Refining a minibinder against an archaeal thioredoxin family protein

The target was a thioredoxin family protein from a Candidatus Bathyarchaeota archaeon, or possibly one domain of it: MSALKVEVIGVNPPCPRCKKTEENARKAAKRLIAEGHQVEVTKLDVTAEETISRFGVVMSPAVAVNGVVRIMGKLPDPGVIERILRKELPVG

The starting binder had 90 residues: SSSDDEFDFGGDSEENVIAMIQDTAKELAKKFVKVFKKGKFNKEVKKELEDFAKKAVKKAGKKYGISEKDIEKAQEGMADTVRLIVDKYS

Modelled complex:
């Protein structure tokens, strides 16, 4: 069973919105982990060459799930992130 | 819960706004790869890349039917990221 890969893309040092987005992503991940799902949350720097190569030049903050940007241009609450993660779960 | 976000887009489709930004992001990435190879990040390149970003957002915004107001928000957001990148690698 492969893990859902959640990548929070933001500035470094983090601005308040970047901090809140990461916090909310981790809250959403915790909910799925508590149900027995594997979820990994990592943070990417929006200015890093690697980030630009993978996602291009995006607005901060952004959230990608399994390599696809799903949230950009708003501060998502944990419920929004959770619903997106649930859509990406393997058919069970 | 209420919308309270400087990047919160108005009445435009969230999917279309993301598509506008993704098209722009990829166009800018091509430009940045070229600049990274040359190693020349300066004030002239910074302005050129900001102007390119704003043009690319507008072009993509028209493609996806994005309102002028949301195009302007996206232009500023993308220009902010450009400035951060150039400042980092200057």
């Amino acid at each position: 069973m492969s893990a859902l890969k959640v990548e929070v893309i933001g500035v470094n040092p983090p601005c308040p919105r970047c901090k809140k987005t990461e916090e909310n992503a981790r809250k959403a991940a915790k909910r799925l982990i508590a149900e027995g799902h594997q979820v990994e949350v990592t943070k990417l720097d929006v200015t890093a060459e690697e980030t630009i190569s993978r996602f291009g030049v995006v607005m901060s903050p952004a959230v990608a799930v399994n390599g696809v940007v799903r949230i950009m241009g708003k501060l998502p609450d944990p419920g929004v992130i959770e619903r997106i993660l649930r859509k990406e779960l393997p058919v069970g | 819960s209420s919308s309270d976000d400087e990047f919160d887009f108005g009445g435009d489709s969230e999917e279309n706004v993301i598509a506008m930004i993704q098209d722009t992001a990829k166009e800018l990435a091509k430009k940045f790869v070229k600049v990274f190879k040359k190693g020349k990040f300066n004030k002239e390149v910074k302005k050129e890349l900001e102007d390119f970003a704003k043009k690319a957002v507008k072009k993509a915004g028209k493609k996806y039917g994005i309102s002028e107001k949301d195009i302007e928000k996206a232009q500023e957001g993308m220009a902010d990221t450009v400035r951060l990148i150039v400042d980092k690698y200057s």

The site on the target ran from Asp45 and Thr47 through a helix bearing Glu49 and Ile52 into the Gly56 to Met59 loop, and included the Val69 to Met72 strand. The binder met it mainly with helices 1 and 3. All structures were computed, and every verdict on binding came from a prediction about the interface, with nothing measured. Each step made replacements in the incumbent, the best design up to that point.

Step 1, I21K/E27K, was predicted to stabilize the complex and became the incumbent. Binder Lys21 lay against target Met59 and Met72 as isoleucine had, but also hydrogen bonded to the Met72 backbone. Lysine can do both because its amine tips a long hydrocarbon chain. That was the likely gain, since binder position 27 made no lasting contact, though other contacts shifted and binder Asp8 and Phe9 let go of the target.

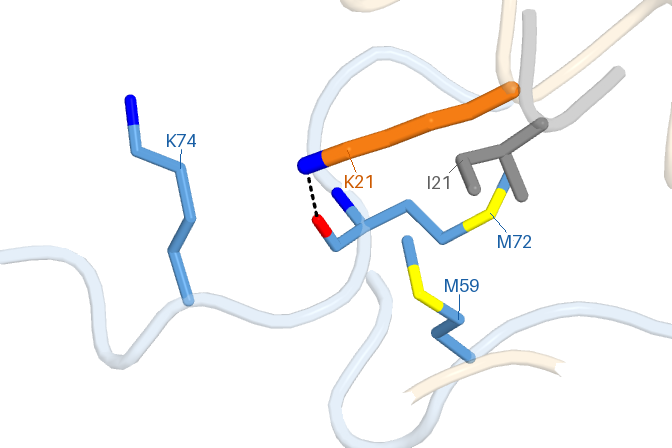
I21K with target Met59, Met72 and Lys74, the old side chain in gray, the new in orange and the target in blue. These views use one predicted model apiece and draw its polar contacts as dashes; the description keeps to bonds found in a majority of the models.

Step 2, E14D/A29Y, weakened predicted binding. The binder's shorter Asp14 lost the salt bridge to target Lys74, while Tyr29 rested on target Ile52 and Ser53 where alanine had touched Gly56. Binder Phe36 also lost its hold on the target helix, so the tyrosine may have crowded out a useful neighbor.

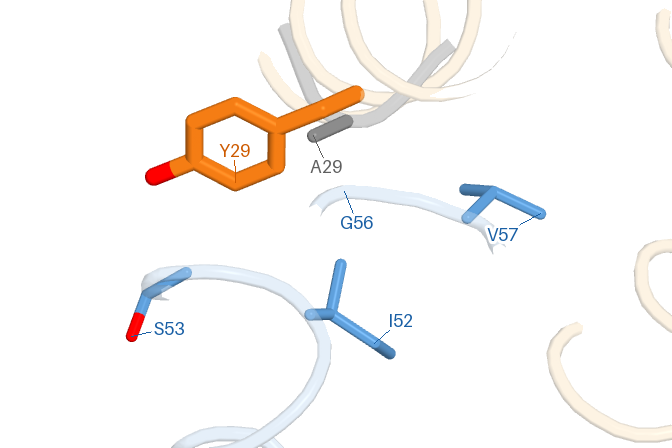
A29Y beside target Ile52, Ser53, Gly56 and Val57.

With Q22R/L84I in step 3, predicted binding was about the same, and the incumbent stayed. Binder Arg22 kept glutamine's hydrogen bond to the target Val69 backbone and added packing there and on Val68, while binder Ile84 reached target Val11. Repulsion between the new arginine and target Arg70 may have offset those gains.

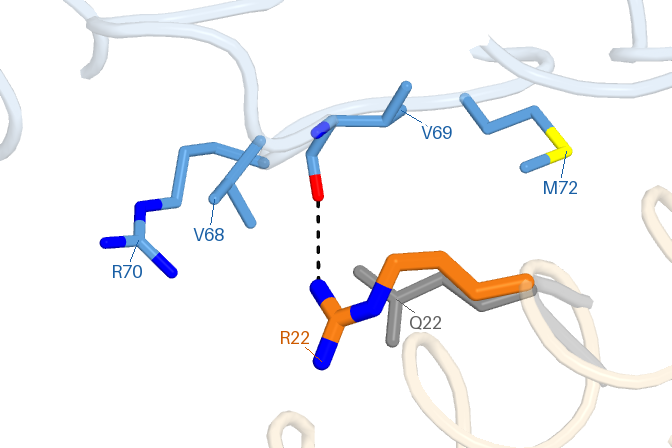
Q22R with target Val68, Val69, Arg70 and Met72.

Step 4, K21E/A25N, was predicted to destabilize the complex greatly. Binder Glu21 still touched both target methionines, but a carboxylate cannot donate lysine's hydrogen bond. Binder Ala25 had fitted against target Gly56, Val57 and Val58, bonding backbone to backbone with Val57. Asparagine only grazed that loop, perhaps being too large to approach so closely.

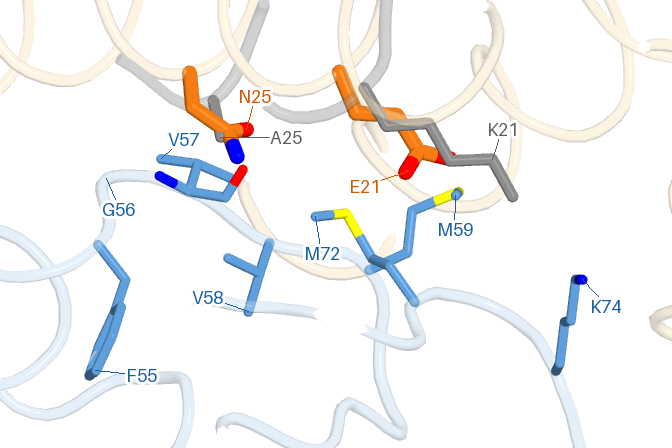
K21E/A25N with target Phe55 through Met59, Met72 and Lys74.

I18P/L84I, in step 5, made predicted binding much weaker. Binder Ile18 had covered target Arg70, Ile71 and Met72, and proline kept none of that. It also tends to disturb helices, and was the likelier culprit because L84I had been part of the neutral step 3.

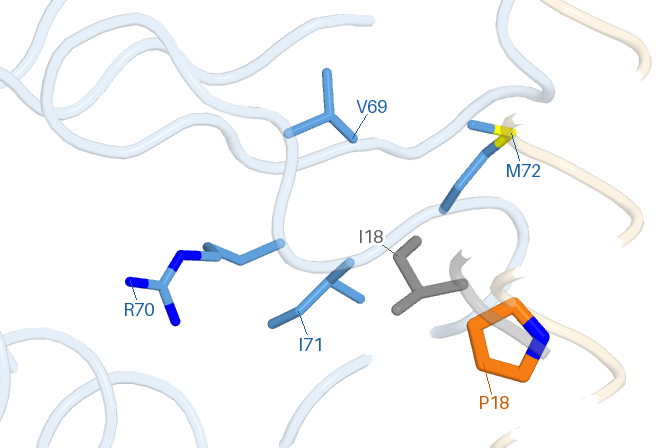
I18P beside the target strand from Val69 to Met72.

In step 6, K21F/I85T gave weaker predicted binding. Binder Phe21 retained the packing on the target methionines without the hydrogen bond. On binder helix 3, the smaller, more polar Thr85 still met target Thr47 and Ile52 but no longer reached Val57. Either loss could have mattered.

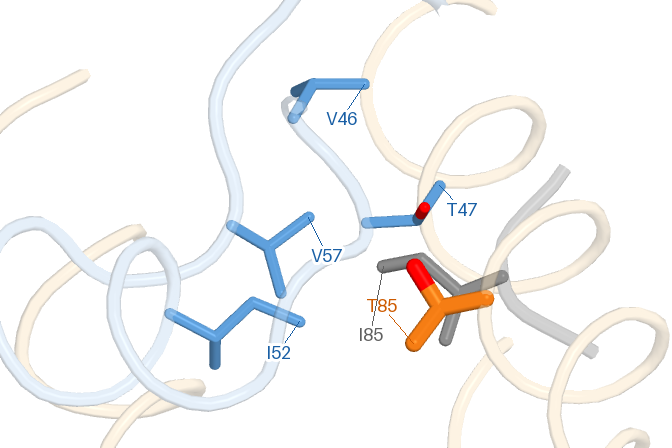
I85T among target Val46, Thr47, Ile52 and Val57.

Step 7 combined Q22D/K26Q/A29G/Y89Q, and predicted binding fell sharply. Binder positions 22 and 89 lost their hydrogen bonds to the backbones of target Val69 and Thr47, respectively, and binder Gly29 made only faint contact. Binder Gln26 gained a bond to the target Phe55 backbone, but the whole binder shifted and its Ile18 left target Arg70 and Ile71.

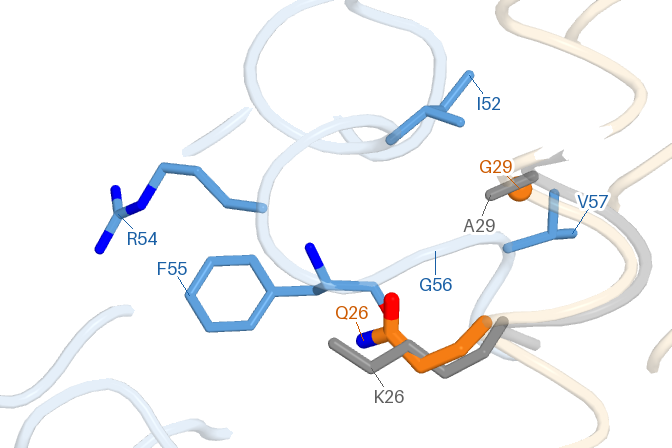
K26Q/A29G with target Ile52 and Arg54 through Val57.

A29L/G77A/M78L/L84H, step 8, was predicted to destabilize the complex severely. Binder Ala29 had rested on target Gly56 and binder Met78 on target Met59, while the other two positions hardly reached the target. The variant could not be placed reliably, so there were no new contacts to interpret.

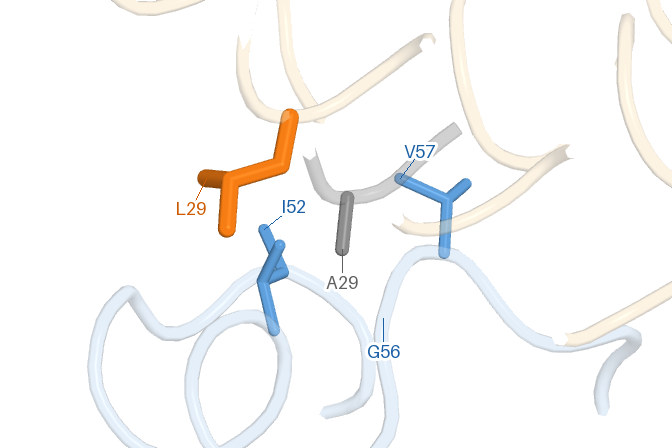
A29L near target Ile52, Gly56 and Val57.

Step 9, Q22N/A29G, strengthened predicted binding and was carried forward. Binder Asn22 preserved the bond to the target Val69 backbone, while binder Gly29 gave up alanine's packing on target Gly56. The contacts did not explain the gain, although a shorter amide or extra room beside the loop might have eased the fit.

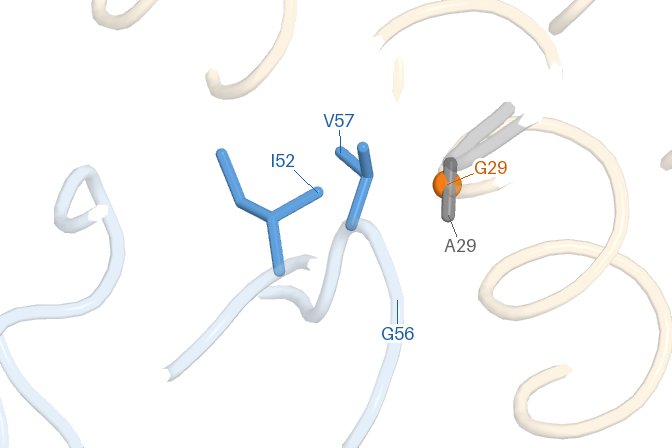
A29G facing target Ile52, Gly56 and Val57.

In step 10, K21I/D80S left predicted binding far weaker. Binder Ile21 touched both target methionines but lacked the bond to the Met72 backbone. Binder position 80 had no persistent contact in either form, which pointed to lysine's hydrogen bond as the important loss.

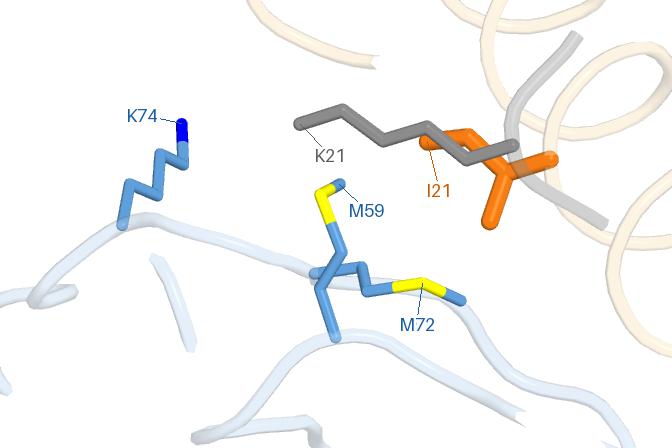
K21I with target Met59, Met72 and Lys74.

Step 11 tried K21I/N22Q/F36L/A74Y, which was predicted to destabilize the complex greatly. Binder Ile21 lost both the hydrogen bond and target Met59, and binder Leu36 only brushed target Glu49 where phenylalanine had covered Glu49 and Ile52. Binder Gln22 kept its bond and Tyr74 picked up target Met59, but that did not compensate.

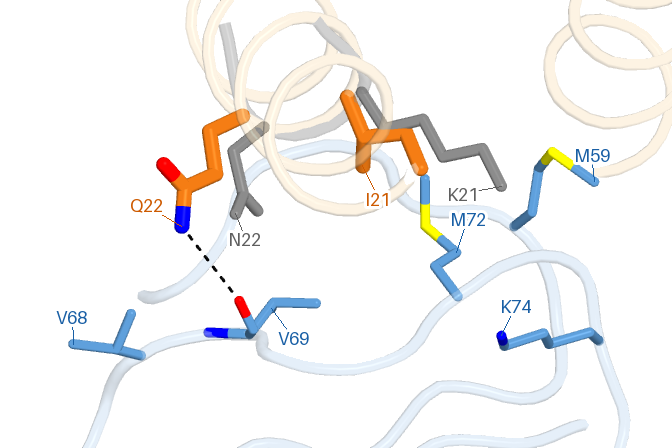
K21I/N22Q with target Met59, Val68, Val69, Met72 and Lys74.

Step 12, K54R/E68K/M78F/T81A, was predicted to stabilize the complex and took over as incumbent. Binder Phe78 spanned target Met59 and Met72, whereas methionine had reached only Met59. Aromatic rings pack well against methionine, which may have outweighed the loss of binder Thr81's packing on target Val57 and its bond to the Val58 backbone. Binder positions 54 and 68 stayed clear of the target, and none of the four replacements was tested alone.

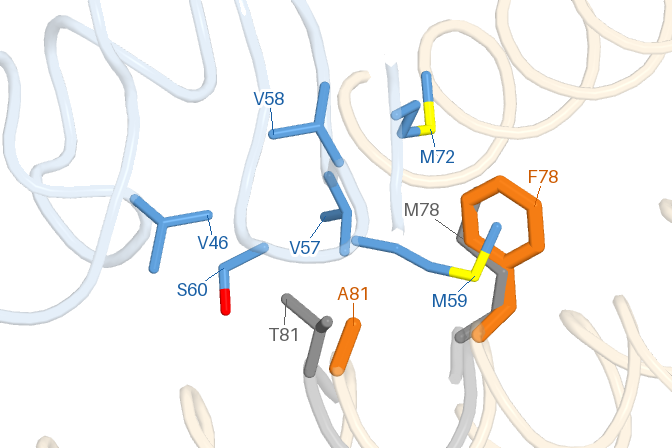
M78F/T81A with target Val57, Val58, Met59 and Met72.

With K21I/F36L in step 13, predicted binding became much weaker. Binder Ile21 again kept only its packing on target Met72, and binder Leu36 held target Glu49 but not Ile52. Having Phe78 in the binder evidently did not make those losses affordable.

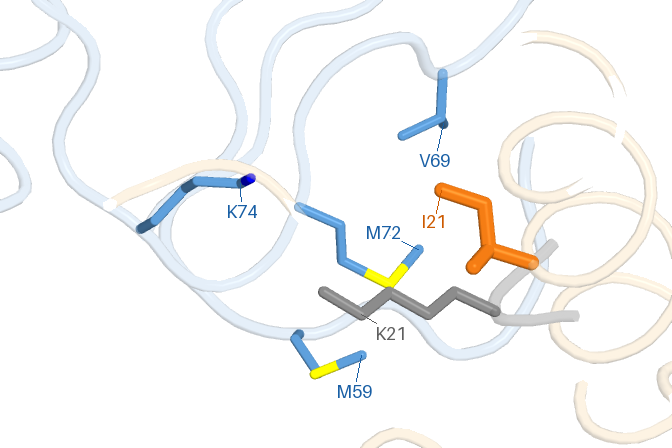
K21I beside target Met59, Val69, Met72 and Lys74.

Step 14, I18K/G29V/F32I/L84E, brought a large drop in predicted binding, with no dependable bound arrangement. Charges replaced binder Ile18, which had lain on the target strand, and binder Leu84, which had touched target Thr47. The binder also lost its Phe32 ring from target Val57 and gained bulk at position 29, so several causes were plausible.

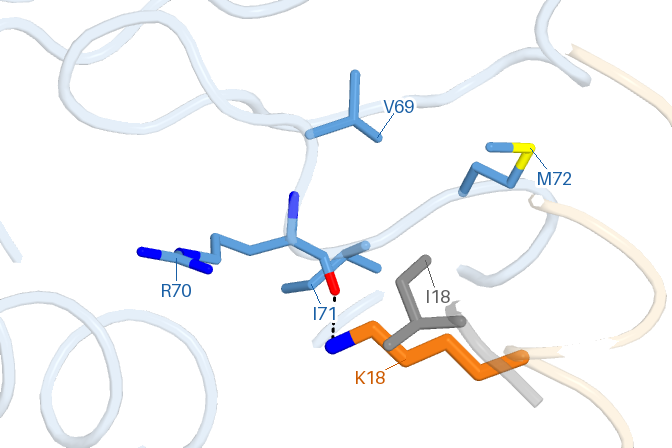
I18K with target Val69, Arg70, Ile71 and Met72.

K26R/L28D/F78I/K88Y, step 15, was predicted to destabilize the complex strongly. Binder Ile78 touched target Val57 instead of the methionines. Binder Tyr88 stayed against target Thr47 but lost lysine's hydrogen bond to it and the salt bridge to target Asp45. Binder Asp28 put a charge against target Val57, probably a poor substitute for leucine, while binder position 26 remained peripheral.

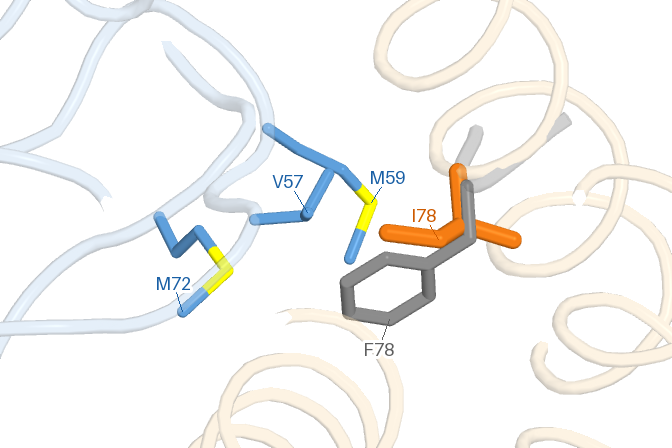
F78I among target Val57, Met59 and Met72.

In step 16, L28V/F32D/L84P/Y89H made predicted binding far weaker, and the binder's placement became uncertain. In the incumbent, Leu28 and Phe32 had covered target Val57, while Leu84 and Tyr89 had engaged target Thr47. An acid in a hydrophobic patch and a proline within helix 3 were both reasonable suspects.

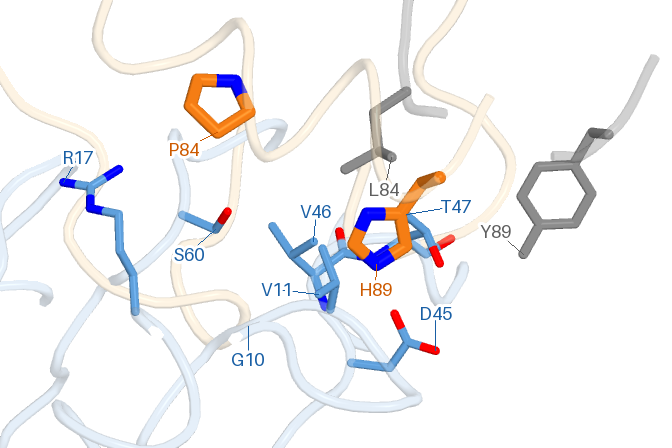
L84P/Y89H laid onto the incumbent's pose, near target Val11, Asp45, Val46 and Thr47.

Step 17, L28M/L84A/K88E/Y89Q, was predicted to destabilize the complex greatly, and yielded no trustworthy pose. It altered binder Leu28, on target Val57, along with three binder residues around target Thr47. Reversing the charge of binder Lys88 could have turned attraction to target Asp45 into repulsion, but its share was unknown.

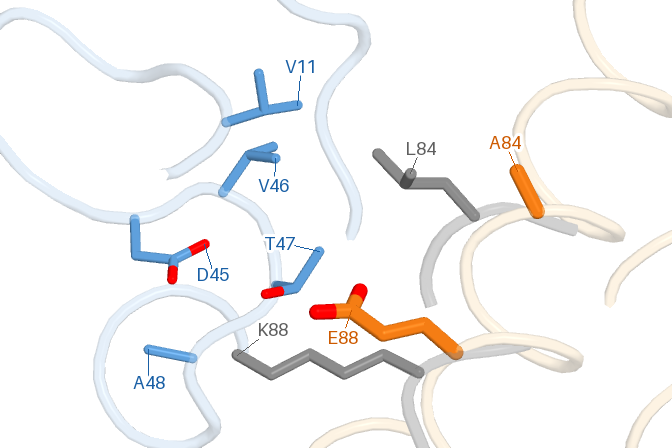
L84A/K88E superimposed on the incumbent's pose, with target Val11 and Asp45 through Ala48.

The best design overall came from step 12 and carried I21K/Q22N/E27K/A29G/K54R/E68K/M78F/T81A. Its interface was modelled with confidence, and its predicted binding was far stronger than at the start.

Its sequence was: SSSDDEFDFGGDSEENVIAMKNDTAKKLGKKFVKVFKKGKFNKEVKKELEDFARKAVKKAGKKYGISKKDIEKAQEGFADAVRLIVDKYS

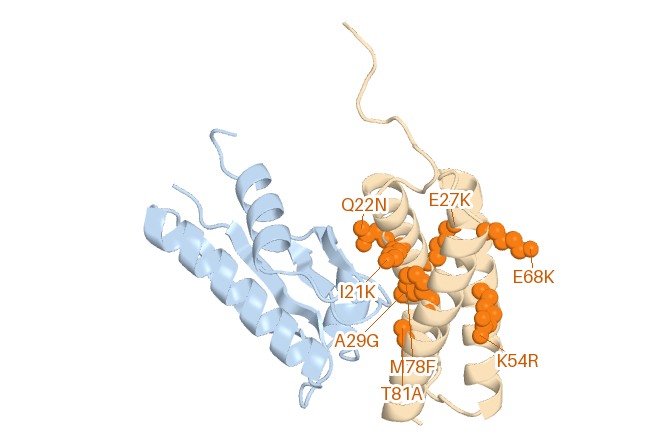
The whole final complex, with the target pale blue, the binder pale orange and side chains that differ from the start as orange spheres.

On binder helix 1, the predictions favored lysine at 21, lying across target Met59 and Met72 and bonding to the Met72 backbone. Around it they favored a hydrophobic Ile18 on the target strand, a hydrogen bond donor such as Asn22 for the target Val69 backbone, and small residues at 25 and 29 beside the target loop. Binder Leu28 and Phe32 supplied hydrophobic cover for target Val57, and binder Phe36 a ring for target Glu49 and Ile52.

On helix 3, they favored an aromatic Phe78 over the target methionines, hydrophobic Leu84 and Ile85 by target Thr47, a positive Lys88 opposite target Asp45, and Tyr89 bonding to the target Thr47 backbone. They disfavored losing binder Lys21, enlarging positions 25 or 29, putting proline in the contact helices, and placing charges at the hydrophobic positions. Because replacements always came in groups, these preferences were inferences, best supported at position 21.